User: The target is a TonB family protein from Brevundimonas sp., possibly just one domain of it, and the binder is a nanobody.

Target sequence: MREPPRASLIRNPSWERQPTAEQMMRAYPGRALERGVAGSVALNCLVAADGVVSGCAVTGETPTGNGFGPAAQRLSRFFRVNPRTVDGAAEGSRVVINLRFVPPAE

Starting nanobody: EVKLVESGGGLVQPGGSLRLSCAASGSVSSLDKMGWYRQTPGKQRDLVADIISGLLEIYGDSVKGRFTISRDNTKNTVYLQMNSLKPEDTAVYYCYGRDRSGNEYWGQGTQVTVSS

Predicted complex (target, then binder):
């Protein structure tokens, strides 16, 4: 079997790329932003070639019903894990992303 | 050009709390991301928490629910409130910043030791 030993889950990734402020603001759910609601999301994502994440599952979302889960999934395309995060390669591992959306002050 | 200066590290017992501060000076309005990383000897710096323009906080899985990042824009200071500390949290904690041009800035680090 060609598959190397690897970490099955990267809990504290070294990020090579993260969303910009503009990408974040565009992703903030409109209803939650209008109401000044903060939200937390946990994602579990597959690490693809070059460290880009894909296939992100929402494993936690608080509060529900405010669009934070889908918003976090849309932001996920702007994350790239540093390839040196695990021995060998990060590709094929899963990574945890813990996000909290914070509304701007009125 | 940005300079980052950490403070607030020290020795604390398990279950205790500490608050780290990082004062930024220079071209601070150009920073779009600030955060905290930590390092133990022989290991890479791990993400503890990032804050992107005060709108998005990102936490390492080992600290979520226990640590909180915040930013006081009037003082150009970012904070890390660390609660329920464990021996595994022992590390040098580095303040980190990134400006809009992609330049990265690091503080000198502050030692946090969690031991009975």
């Amino acid at each position: 079997m060609r598959e190397p030993p690897r970490a099955s889950l990267i809990r504290n990734p070294s990020w090579e790329r993260q969303p910009t402020a503009e990408q974040m603001m565009r992703a903030y759910p409109g209803r939650a932003l209008e109401r000044g609601v903060a939200g937390s999301v946990a994602l579990n994502c597959l690490v693809a070639a070059d460290g880009v994440v894909s296939g992100c599952a929402v494993t936690g979302e608080t509060p529900t019903g405010n669009g934070f889960g889908p918003a976090a999934q849309r932001l996920s395309r702007f994350f790239r894990v540093n390839p040196r995060t695990v021995d060998g390669a990060a590709e094929g591992s899963r990574v945890v992303i813990n996000l909290r959306f914070v509304p701007p002050a009125e | 050009e940005v300079k980052l200066v950490e403070s607030g590290g020290g020795l604390v017992q398990p279950g205790g709390s500490l608050r780290l501060s990082c004062a930024a000076s220079g071209s601070v309005s150009s920073l779009d991301k600030m955060g905290w990383y930590r390092q133990t000897p022989g290991k890479q710096r791990d993400l503890v928490a990032d804050i992107i323009s005060g709108l998005l906080e990102i936490y390492g899985d080992s600290v979520k629910g226990r640590f909180t990042i915040s930013r006081d824009n009037t003082k150009n200071t970012v904070y890390l409130q660390m609660n329920s500390l464990k021996p595994e949290d022992t590390a040098v904690y580095y303040c980190y910043g990134r400006d809009r041009s992609g330049n990265e800035y690091w503080g000198q680090g502050t030692q946090v030791t969690v031991s009975s």

Where do they meet?

Expert: Numbering runs sequentially along each chain, with no antibody scheme. The nanobody's CDR2 pairs backbone to backbone with the target's N98, R100 and V102, and lays side chains against its M24, M25, F79, L99 and F101. Framework residues reach the target's R11, N12 and R84. All structures and outcomes here come from computational prediction, not measurement.

User: What do L31F and I52T do to the starting nanobody?

Expert: The pair outperforms the start in silico and becomes the running best. Binder position 31, in CDR1, has no lasting target contact either way. In CDR2, the smaller T52 keeps isoleucine's contact with target A21 and adds M24, while binder L55 loses M24. This reshuffle doesn't clearly explain the gain.

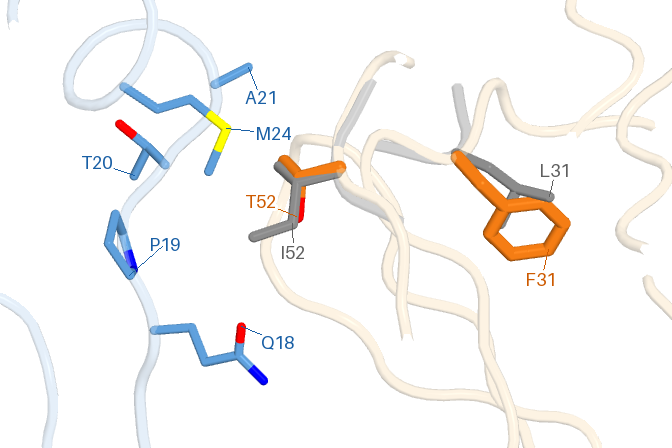
I52T and L31F near target A21 and M24, with old side chains gray, new ones orange and target residues blue. Each close-up shows one of several predicted models, with close polar atoms joined by dashes; the text goes by what most predictions agree on, which may be fewer bonds.

User: What about K33I with G54D on that design?

Expert: It ranks far worse, with no reliable binding pose predicted. Isoleucine cannot make binder K33's hydrogen bond to target Q18. Binder G54 only grazes target V102, and aspartate may crowd a loop that relies on glycine's flexibility.

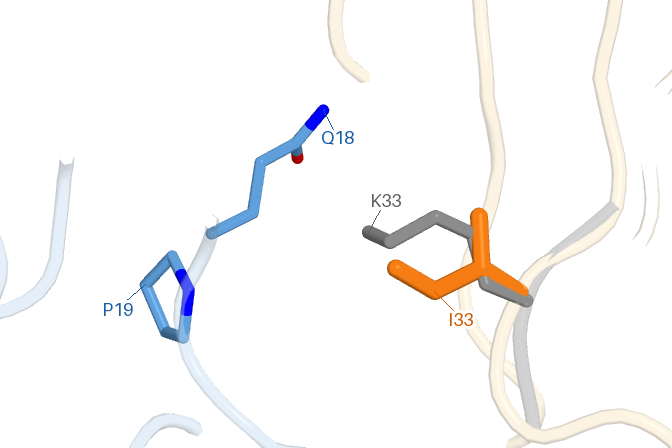
K33I overlaid on the earlier design's pose, near target Q18 and P19.

User: And D50S with T52Y?

Expert: These swaps are predicted to diminish binding sharply. Serine preserves the hydrogen bond from binder position 50 to target Q18, though without the charge. Y52 trades target A21 and M24 for P19 and T20, hydrogen-bonding to P19's backbone. The ring may be too large here, but either swap could be responsible.

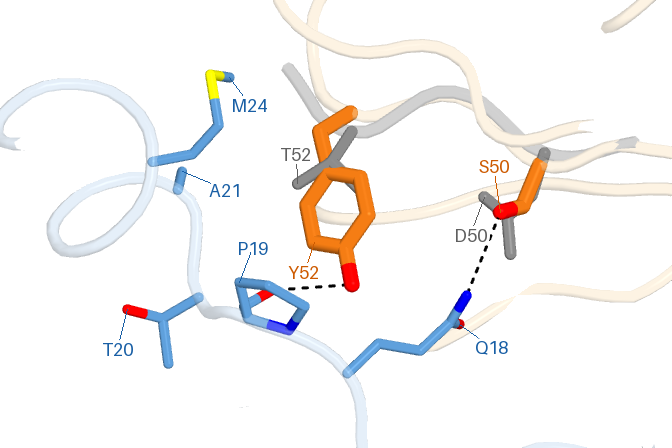
T52Y and D50S near target Q18, P19, T20, A21 and M24.

User: How do T52Y, L56W and I58W fare together?

Expert: The design underperforms badly in silico and has no dependable pose. In the running best, binder T52 touches target A21 and M24, L56 nestles against target M24, L99 and F101, and I58 meets target F79. So many large rings probably overfill this hydrophobic surface.

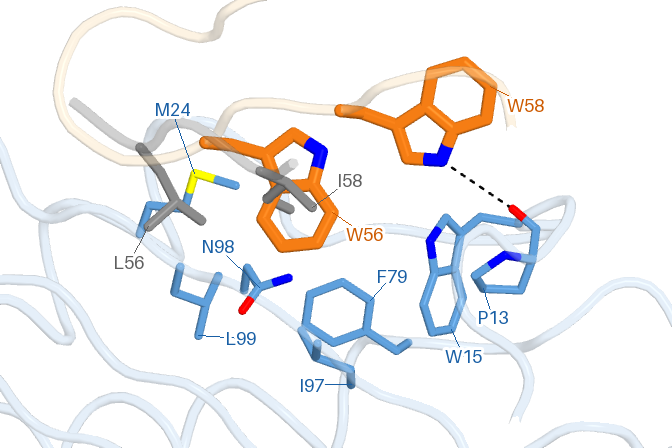
L56W and I58W near target W15, M24, F79 and L99.

User: What happens with L55P and E57M?

Expert: The ranking is much worse. Binder P55 keeps the backbone bond to target V102, and its packing shifts from target M25 and P104 to M24, M25, Y28 and V102. Binder M57 still pairs with and lies against target R100, but loses glutamate's salt bridge. The missing charge or proline's rigidity could explain the drop.

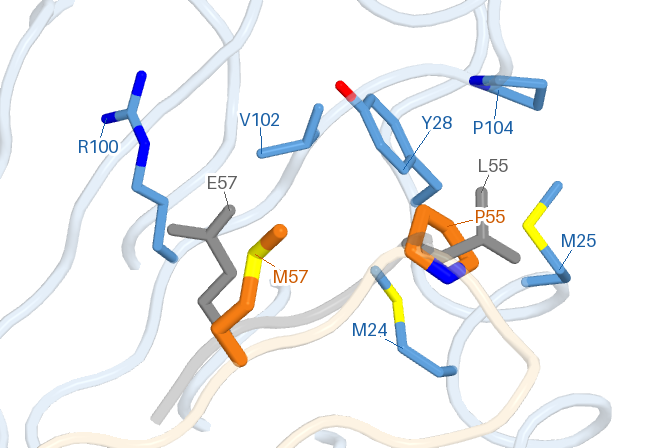
L55P and E57M near target M24, M25, Y28, R100 and V102.

User: Suppose the swaps are D50Y, E57W and I58V.

Expert: Predicted binding diminishes greatly, and the pose becomes uncertain. Bulky aromatics replace the binder acids that engage target Q18 and R100, while valine shortens the side chain reaching target F79. Each is a plausible cost.

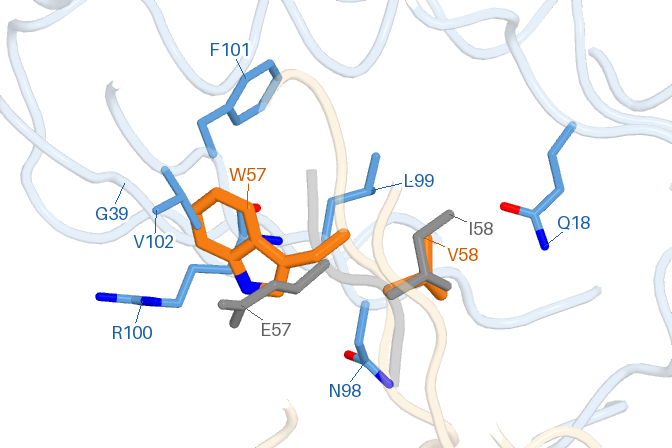
E57W and I58V overlaid on the earlier design's pose, near target Q18, L99, R100 and V102.

User: What about L55V with I58R?

Expert: That combination ranks far below the running best, with no trustworthy pose. Valine has less reach than binder L55, which rests on target M25 and P104. The likelier problem is arginine, which brings a charge to the spot where binder I58 meets the nonpolar target F79.

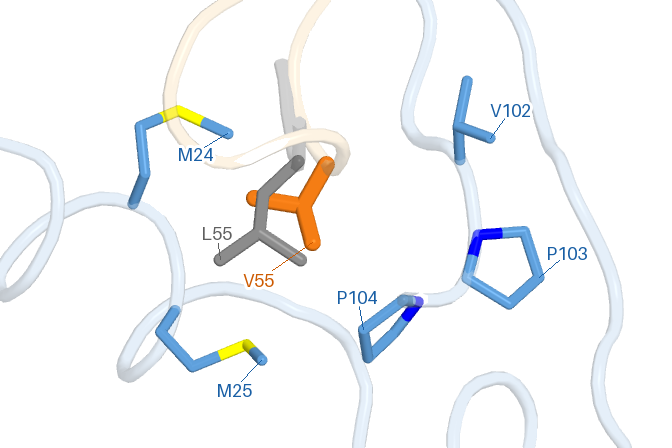
L55V near target M24, M25, V102 and P104.

User: How do D32E and L56P compare?

Expert: They underperform by a wide margin in silico, leaving the pose unresolved. Binder D32 only brushes target A21. Proline removes the leucine lodged against target M24, L99 and F101 and may distort the backbone beside the paired strand, making it the stronger suspect.

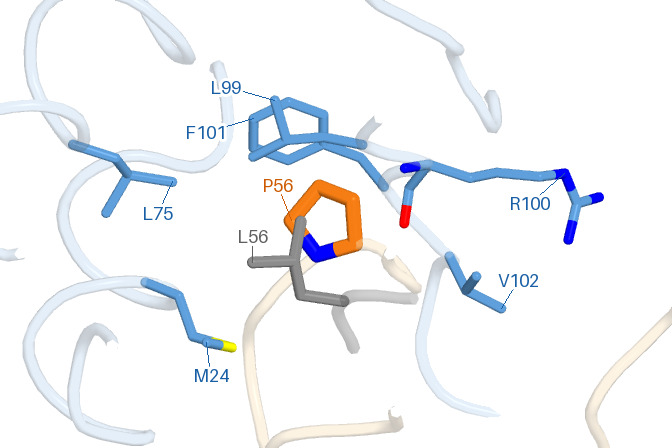
L56P overlaid on the earlier design's pose, near target M24, L99 and F101.

User: And K33R, D50N and Y59R?

Expert: Together they are predicted to diminish binding substantially. Binder R33 retains lysine's contacts with target Q18, but N50 loses aspartate's hydrogen bond to it. Binder R59 keeps backbone pairing with target N98 while losing the bond to its side chain, and binder D61 loses its backbone bond to target R11. The added positive charge may also suit this arginine-bearing site poorly.

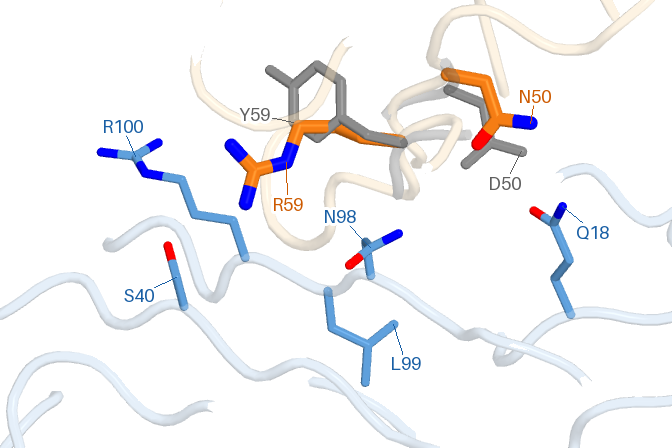
Y59R and D50N near target Q18, N98 and R100.

User: What do S53A and G102L do?

Expert: This design ranks better and takes over as the running best. Binder A53 lightly touches target M24 as well as serine's neighbor A21. In CDR3, L102 just reaches target T20, where glycine made no stable contact. Binder D32 now rests on target A21, and L55 regains target M24. A snugger fit along this helix may account for the gain, though neither swap is isolated.

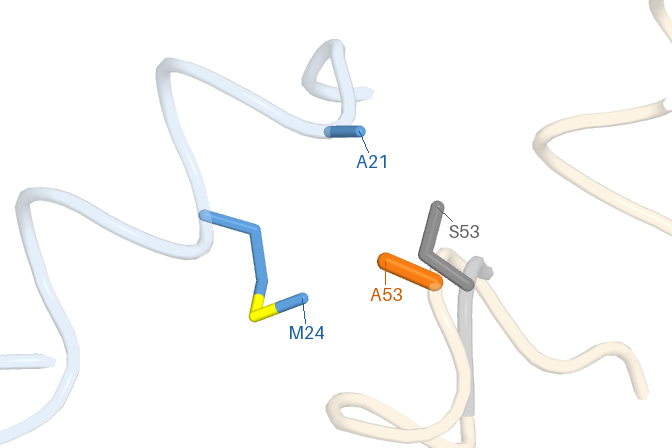
S53A near target A21 and M24.

User: From there, what about L56D and Y59E?

Expert: The design ranks far worse, and no convincing pose emerges. Aspartate puts a charge where binder L56 meets target M24, L99 and F101, probably a costly burial. Binder Y59 bonds to target N98 through its backbone, so glutamate's effect is harder to read.

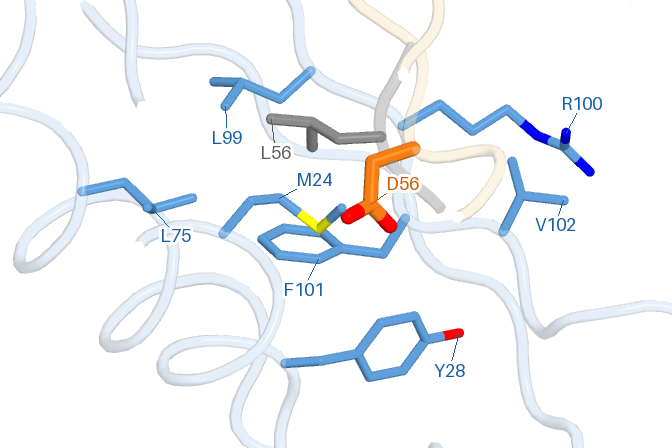
L56D overlaid on the earlier design's pose, near target M24, L99 and F101.

User: And G54V with Y59N?

Expert: In silico, this pair underperforms heavily and lacks a reliable pose. Binder G54 scarcely reaches target V102, so any harm from valine may come from loop strain or crowding. Asparagine also removes the ring from the binder residue paired with target N98.

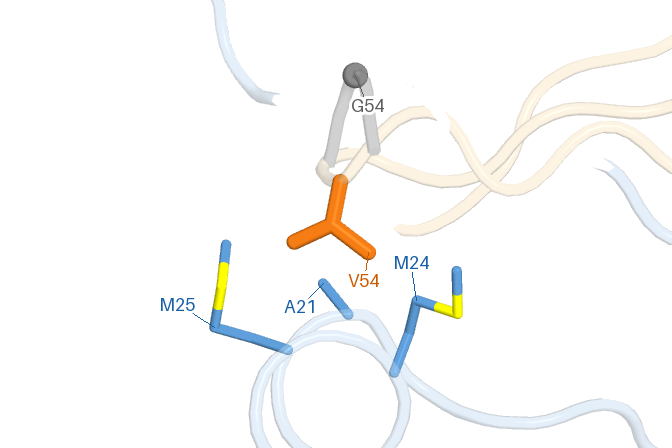
G54V near target A21, M24 and M25.

User: How about D32Y, G54T and L55F?

Expert: They are predicted to diminish binding severely, with the pose left in doubt. Larger side chains replace binder D32 against target A21, G54 beside target V102, and L55 among target M24, M25, P103 and P104. Crowding is plausible, and the loop again loses its glycine.

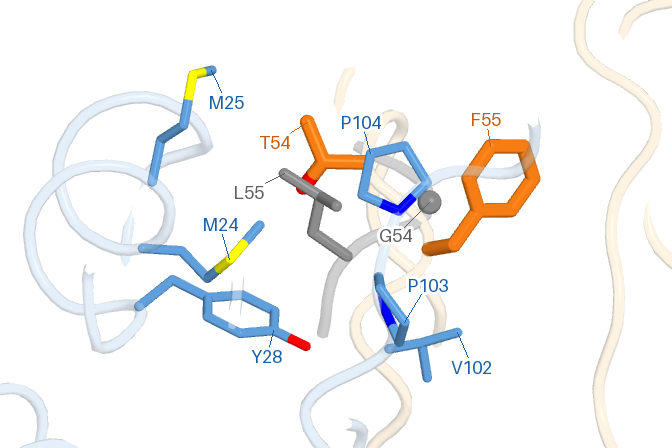
L55F and G54T overlaid on the earlier design's pose, near target M24, M25, V102 and P104.

User: What comes of L55M with R98L?

Expert: The design ranks about level, so the running best stays. Binder M55 keeps the backbone bond to target V102 and most of leucine's packing, exchanging target P103 for Y28. In CDR3, L98 loses arginine's hydrogen bond to the backbone of target P19, while binder A53 settles against target A21. The changes may be minor or may cancel.

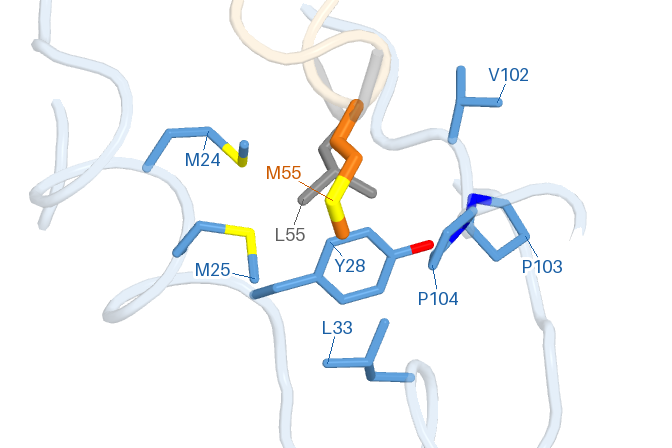
L55M near target M24, M25, Y28, P103 and P104.

User: And L55M alongside D50E and I58S?

Expert: That set ranks much worse and yields no dependable pose. Since methionine at binder position 55 is tolerated in the previous design, suspicion falls on the other swaps. Glutamate may be too long for binder D50's bond to target Q18, and serine gives up I58's hydrophobic contact with target F79.

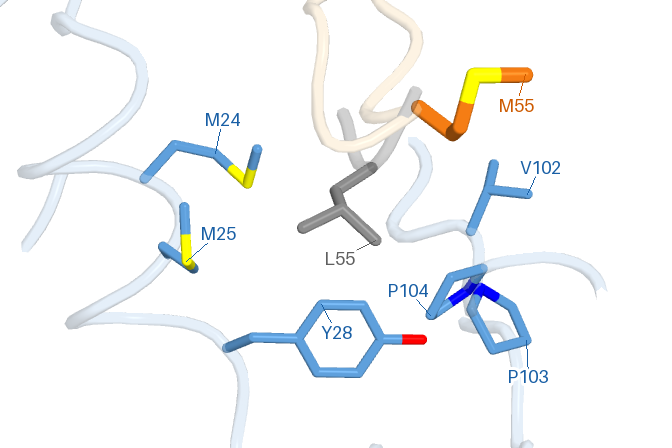
L55M overlaid on the earlier design's pose, near target M24, M25 and Y28.

User: What about K33A, T52I and R100S?

Expert: These are predicted to boost binding, and the design becomes the running best. Binder A33 gives up lysine's contacts with target Q18, so they appear dispensable. The restored I52 rests on target P19, whereas threonine lay against A21. Binder position 100 makes no lasting contact either way. Binder A53, L55 and I58 gain packing with target A21, Y28 and L99, respectively. Closer packing or less positive charge may help, but no single swap can be credited.

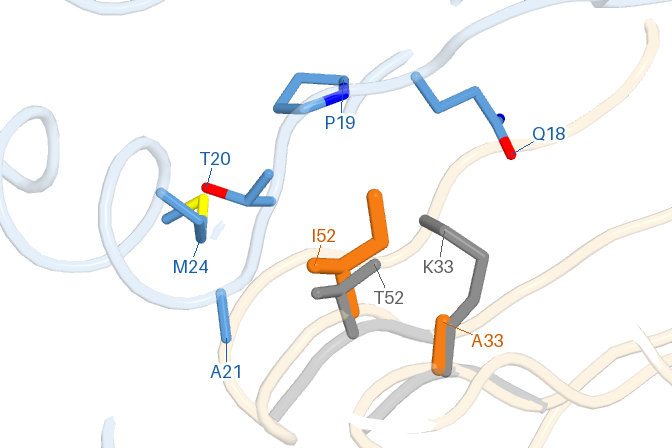
T52I and K33A near target Q18, P19 and A21.

User: And L55A with Y59F on that design?

Expert: The ranking is essentially unchanged, and neither swap is carried forward. Binder A55 keeps target M24, P104 and the backbone bond to V102, but loses M25, Y28 and P103. Binder I52 and A53 pick up target M24 and M25, respectively, perhaps compensating. Binder F59 still pairs with target N98's backbone, though the bond to its side chain goes. The tyrosine hydroxyl seems unnecessary.

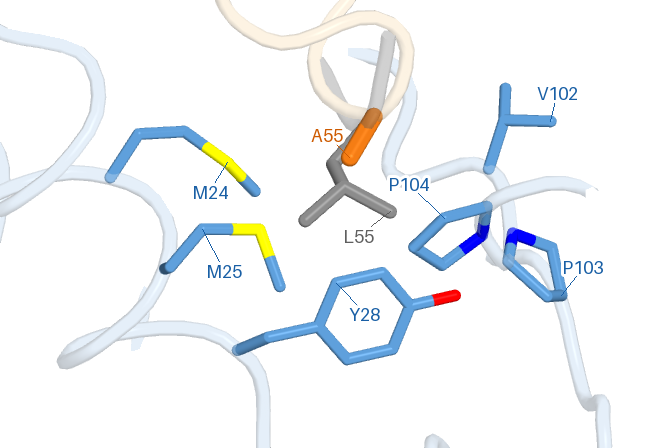
L55A near target M24, M25, Y28 and P104.

User: Which design is best overall?

Expert: The one carrying L31F, K33A, S53A, R100S and G102L, with position 52 back to isoleucine. It ranks far better than the start, and its interface is predicted with confidence.

Final nanobody: EVKLVESGGGLVQPGGSLRLSCAASGSVSSFDAMGWYRQTPGKQRDLVADIIAGLLEIYGDSVKGRFTISRDNTKNTVYLQMNSLKPEDTAVYYCYGRDSSLNEYWGQGTQVTVSS

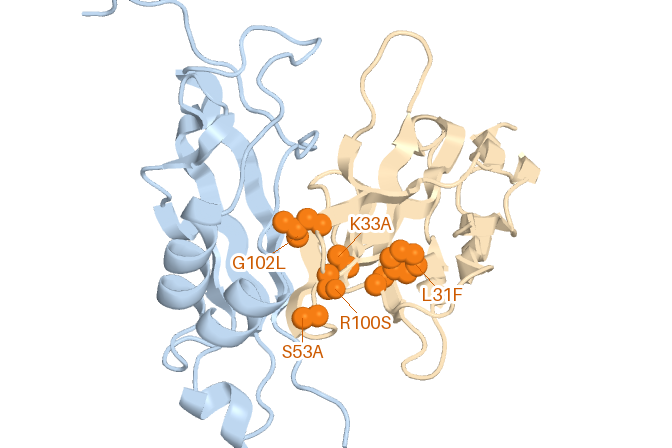
The whole final complex, with the target pale blue, the binder pale orange and side chains that differ from the start as orange spheres.

User: So what does this target want from a binder?

Expert: The predictions favor a CDR2 whose backbone, at positions 55, 57 and 59, pairs with target V102, R100 and N98. They favor medium-sized hydrophobic side chains alongside: binder L56 against target M24, L99 and F101, and I58 against target F79 and L99. Binder D50 supplies a short acid for target Q18, and E57 an acid near target R100, although that salt bridge is absent from the final model. Framework residues D61, S62 and K64 add polar contacts around target R11, N12 and N98, but none is varied.

The better-ranking designs keep binder G54 and an aromatic at 59, with isoleucine or threonine at 52. The best has alanine at 33 and 53. Position 55 tolerates leucine, methionine or alanine.

The predictions disfavor charge or tryptophan at binder positions 56 and 58, proline at 55 or 56, tyrosine at 52, and replacing D50, G54 or E57. Because every design combines swaps, these preferences remain inferences.